The starting design was a 126-residue nanobody that sat against a GntR-family transcriptional regulator from Micrococcaceae, mainly through CDR3.

Target sequence: MRTHTGWPSAEMRQWTSGGQSAAQSAPYIAIPLRVRIREHITARIVDSTYVPGQRLTEAEVARTLGTSQTPVREALRELSAMGFLESAPNKGCRVRRIDSEEIRQAHIIRAALEDIAGQLAAPQLKGNTRQLRTSLGGMRAALLDRDLAALCFHSTQFHRSIVDSANNTALTRAWNAVGIEMLTLIGAGQPGVDLYACVEEHDAIMNALDAGNASTAGRLLKNHACAYIADQPDRVEASHRIPSAR

Starting nanobody: QVQLQESGGGLVQPGSSLRLSCAASGFLSSRYAMHWVRQAPGKGPEWVSIIYGYDGAANYATSVKGRFSISRDNPSKTLYLQMNSLRPEDSAVYYCARAILRVNSNGRLVDEFDYRGQGTQVTVSS

Numbering is sequential along each chain, with no antibody scheme. In CDR3, L101 lay among the target's L143, R146, L195 and Y196, L109 rested on target R146 and L148, and D111 formed a salt bridge with that same R146. In CDR2, Y52 met the target's L144 and Y196, while the framework leaned on target W7 and W15. All structures were predicted, and every change in binding was a computational model's assessment of them, not a measurement.

The first candidate, A99V with V103L, ranked about level with the start. Valine at 99 turned a grazing contact with target Y196 into a firmer one, and leucine at 103 kept the same target partners, L148, A188 and G189. The pose shifted, trading some contacts for others, and neither mutation was kept.

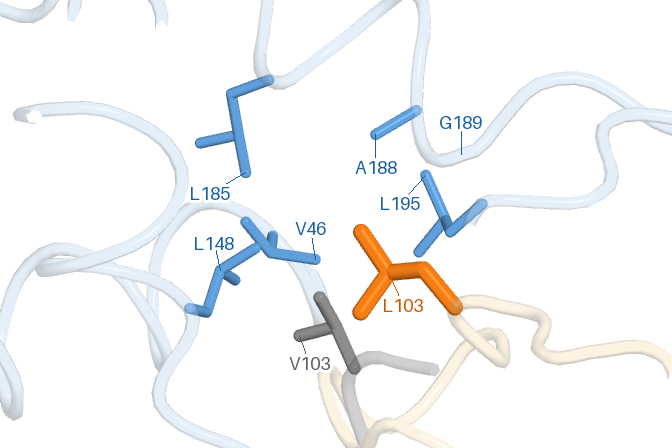
V103L is shown near target L148, A188 and G189, with the old side chain gray, the new one orange and target residues blue. The close-ups each come from a single predicted structure, whose polar contacts are dashed; the discussion ignores those that don't recur across predictions.

R31K left predicted affinity essentially unchanged. Neither arginine nor lysine at this CDR1 position made lasting contact with the target, so a swap that preserved the charge probably had little to disturb. The start remained the best design so far.

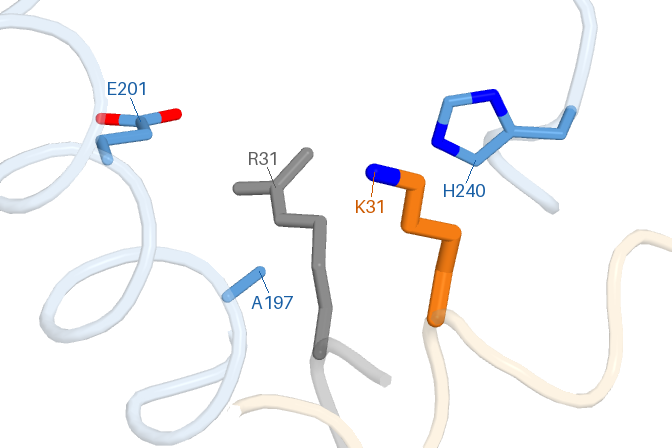
R31K is shown with target A197, E201 and H240.

Together, N59L and L101V were predicted to weaken binding, and they were dropped. Binder N59 had no consistent partner, whereas L101 added to its side-chain contacts with backbone hydrogen bonds to target D194 and L195. The candidate could not be placed reliably. A shorter, beta-branched valine may have filled the leucine's site poorly, though the two mutations were not separated.

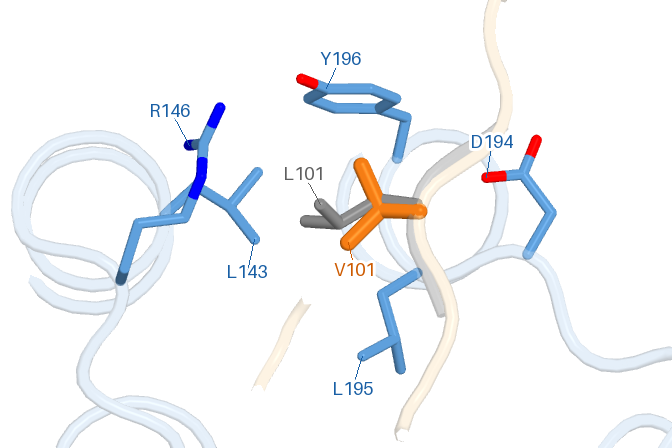
L101V is overlaid on the earlier pose, among target L143, R146, L195 and Y196.

With Y54L and Y115L, the ranking hardly moved. Binder Y54 had rested against target R140, while its replacement only brushed target E200 and D203. Position 115 exchanged a marginal contact with target M12 for one with T5. Neither tyrosine seemed essential, but the start was retained.

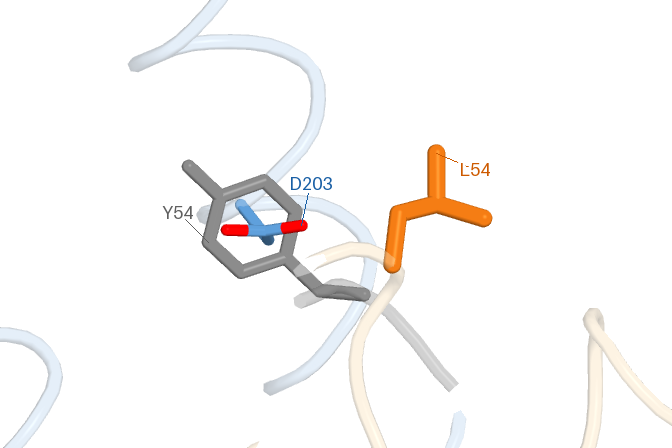
Y54L is shown beside target D203, with the old binder overlaid on the new pose.

F113E made no appreciable difference to predicted binding and was not adopted. The phenylalanine had lain against target W7 and P8, and glutamate kept only W7. Tolerance of a charge here suggested a partly exposed site, although new contacts in the shifted pose, such as binder W47 with target W15, may have compensated.

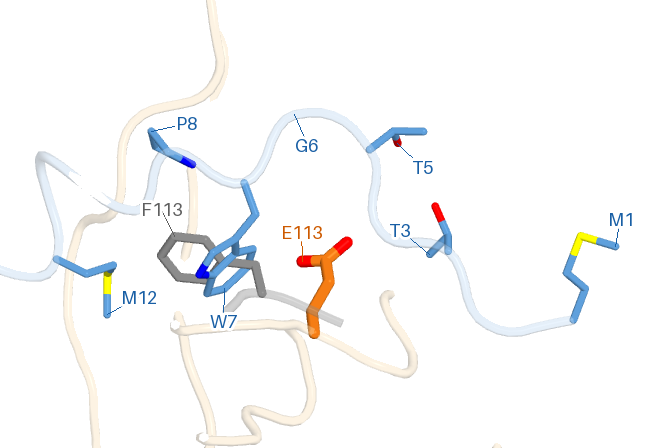
F113E is shown with target W7, P8 and M12.

Predicted affinity was far lower with L109R, which was discarded. Leucine had sat against target R146 and L148, and the arginine variant had no dependable pose. A plausible reading was that it gave up a hydrophobic contact while bringing a positive charge next to the target's own arginine.

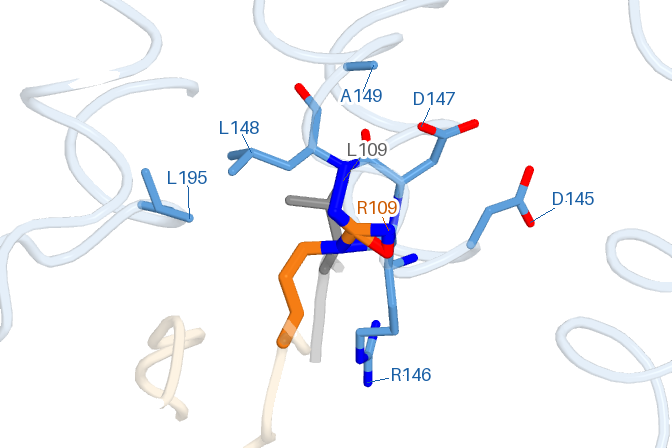
L109R is shown with target R146, D147, L148 and L195.

The candidate carrying A33M and L101Q ranked far lower than the start, which stayed in place. Both original residues had touched target Y196, and no trustworthy arrangement emerged without them. Methionine might have crowded that ring, or glutamine's polar amide might have been ill suited to the space between target L143 and L195.

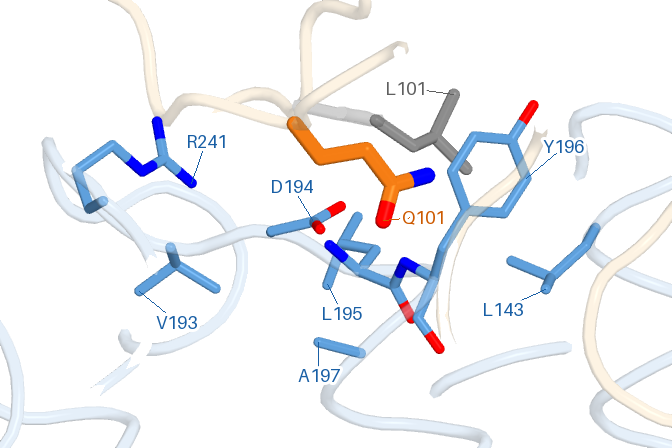
L101Q is overlaid on the earlier pose, near target L143, D194, L195 and Y196.

S105E was predicted to be roughly neutral and was not carried forward. Serine and glutamate both hydrogen-bonded to target R44 through the backbone, which probably explained why the side chain mattered so little.

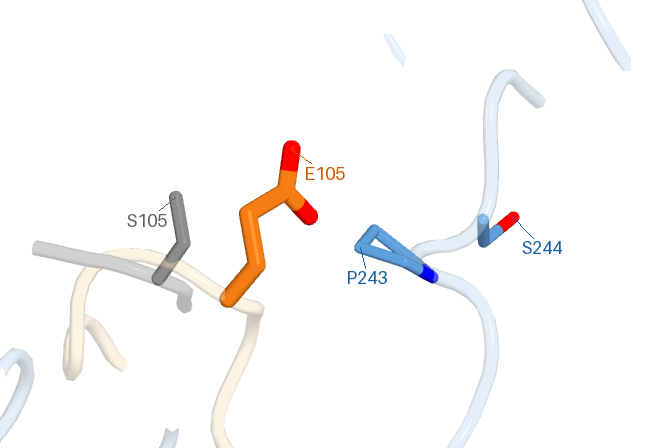
S105E is shown with target P243 and S244.

Combining A99F with L109Y was predicted to weaken binding greatly, so the start again stood. Binder A99 had only skimmed target Y196, while L109 had fitted against target R146 and L148. The new pose was too uncertain to read. Either aromatic ring could have been too bulky for its site.

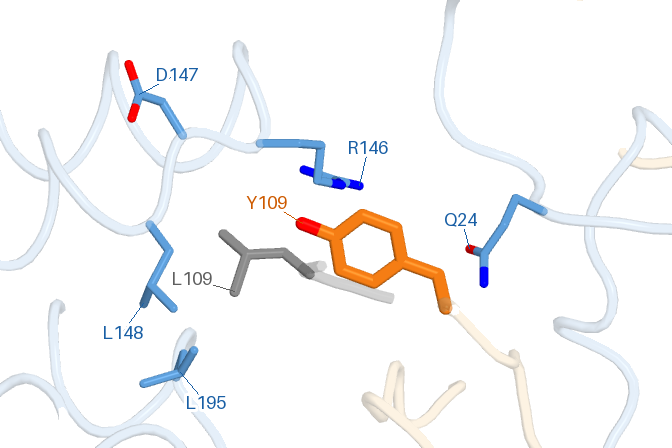
L109Y is overlaid on the earlier pose, beside target R146, L148 and L195.

Y54G and I100A together raised predicted affinity, and this candidate became the best design so far. Position 54 gave up its ring contact with target R140 and gained a backbone hydrogen bond to target E200. Alanine at 100 still met target D194, as isoleucine had. In the shifted pose, binder W47, Y95 and D111 reached target W15, W7 and T16, respectively, while binder R116 left W15. Smaller side chains may have let the loops settle closer, but neither mutation could be credited alone.

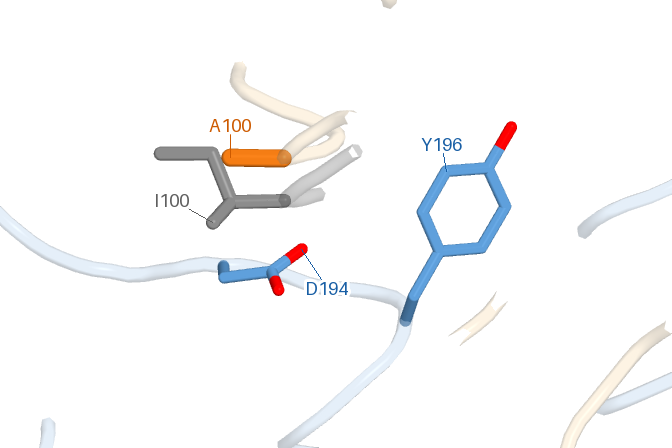
I100A is shown with target D194 and Y196, with the old binder overlaid on the new pose.

On that new background, L101W ranked far lower and was rejected. Leucine had nestled against target R146, L195 and Y196, with its backbone bonded to target D194 and L195. The tryptophan variant could not be positioned with confidence. As a single mutation, it tied the loss to position 101, where the indole was probably too large to fit with those hydrogen bonds intact.

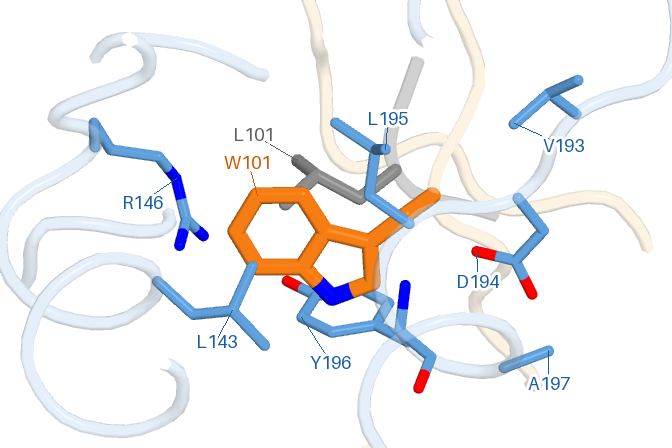
L101W is overlaid on the earlier pose, among target L143, R146, L195 and Y196.

For N59D with L109D, predicted affinity was far lower, and neither was kept. Binder N59 had only grazed target L144, whereas L109 still covered target R146 and L148. No reliable pose was available. Aspartate might have been expected to suit the nearby arginine, so the result hinted that position 109 needed leucine's shape and nonpolar surface more than any charge, though N59D may have contributed.

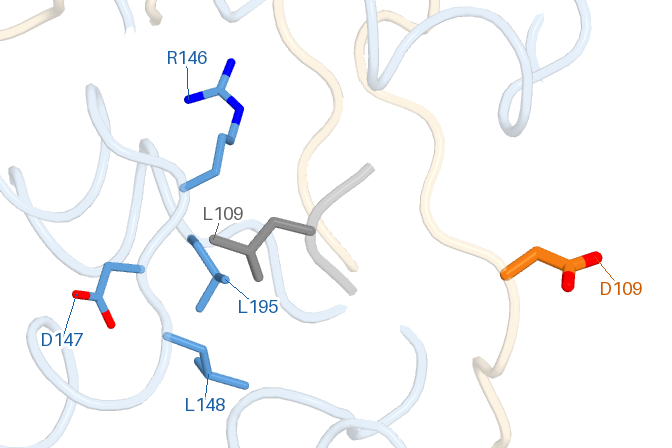
L109D is overlaid on the earlier pose, beside target R146, D147 and L148.

L101V paired with F113Y ranked far below the best design so far and was set aside. Binder F113 had by then been touching target T5, W7, M12 and W15, and L101 had held its usual site, but the candidate's own contacts were uncertain. Valine at 101 had now appeared in two lower-ranked pairs, which pointed toward it without clearing the added hydroxyl at 113.

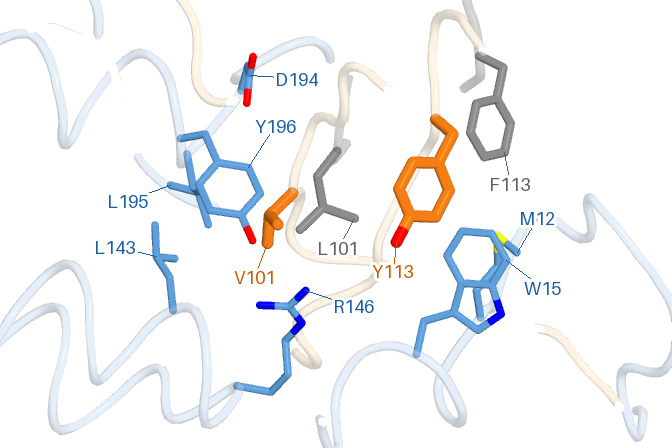
L101V and F113Y are shown with target M12, W15, R146, L195 and Y196.

The mutations L101F and R102K were predicted to weaken binding sharply and were not retained. Binder R102 had lain against target G192, near the leucine's site, and the variant found no convincing placement. Lysine preserved the charge, so the rigid phenyl ring seemed the likelier cause. Hydrophobicity alone was apparently not enough at 101.

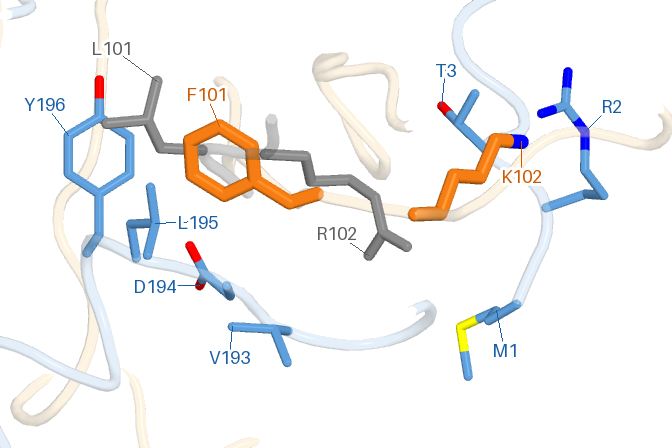
L101F and R102K are overlaid on the earlier pose, near target V193, D194, L195 and Y196.

Y52W was predicted to strengthen binding, and it joined Y54G and I100A in the best design so far. Tyrosine had contacted target L144 and Y196. Tryptophan kept both and extended to target R140, L143 and E200, so its broader ring probably covered this helical surface more fully. As the pose adjusted, binder H35 met target Y196 and the backbone of binder G53 hydrogen-bonded to target E200. The gain came despite binder D55 approaching the like-charged target D203.

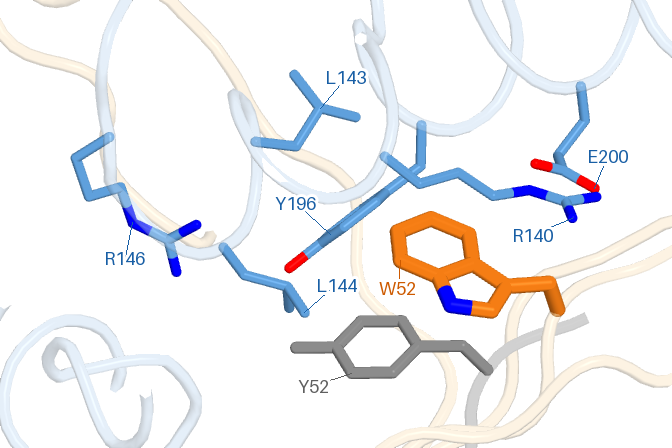
Y52W is shown with target R140, L143, L144, Y196 and E200.

Adding S29F and A99L gave higher predicted affinity, and both were kept. Leucine at 99 pressed against target Y196, where alanine had only skimmed that ring and target D194. Binder D111 also gained contact with Y196, binder W52 exchanged target L144 for V199, and binder D114 came near the like-charged target D194. Fuller enclosure of Y196 was a plausible cause. Position 29 made no persistent contact before or after, so the contacts did not explain any part it played.

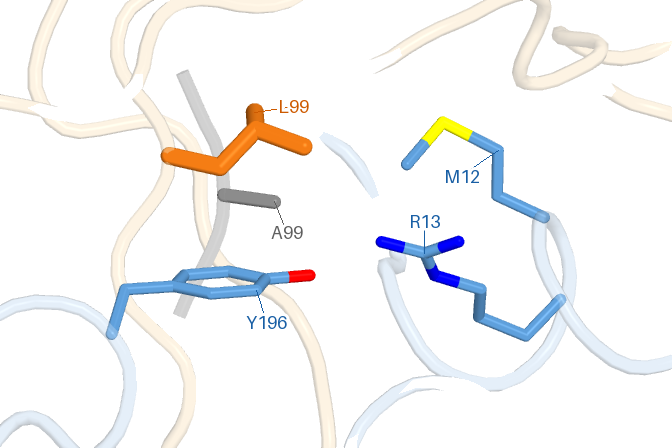
A99L is shown with target M12, R13 and Y196.

The best design overall carried S29F, Y52W, Y54G, A99L and I100A. It ranked far higher than the start, and its interface was predicted with confidence.

Final nanobody: QVQLQESGGGLVQPGSSLRLSCAASGFLFSRYAMHWVRQAPGKGPEWVSIIWGGDGAANYATSVKGRFSISRDNPSKTLYLQMNSLRPEDSAVYYCARLALRVNSNGRLVDEFDYRGQGTQVTVSS

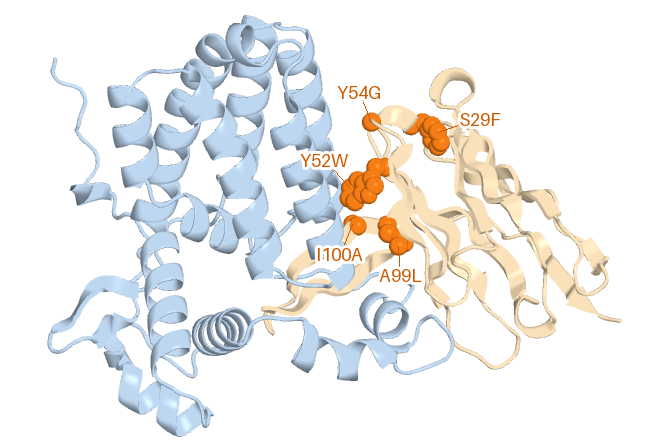
The final complex is shown with the target pale blue, the binder pale orange and the side chains that differ from the start as orange spheres.

Against this target, the predictions favored a binder that held two CDR3 leucines in place: L101 among target L143, R146, L195 and Y196, with its backbone bonded to D194 and L195, and L109 against target R146, L148 and L195. The best design also surrounded target Y196 with a broad aromatic at 52, an aliphatic residue at 99 and an aspartate at 111 that bridged to target R146. Small residues at 54 and 100 were favored as a pair, with the CDR2 backbone bonding to target E200. Of the retained mutations, only Y52W was tested alone.

The substitutions tried at binder positions 31, 103, 105 and 115 offered little. The main thing to avoid was replacing L101 or L109: every candidate that did so, whether with a smaller, aromatic, polar or charged residue, had lower predicted affinity.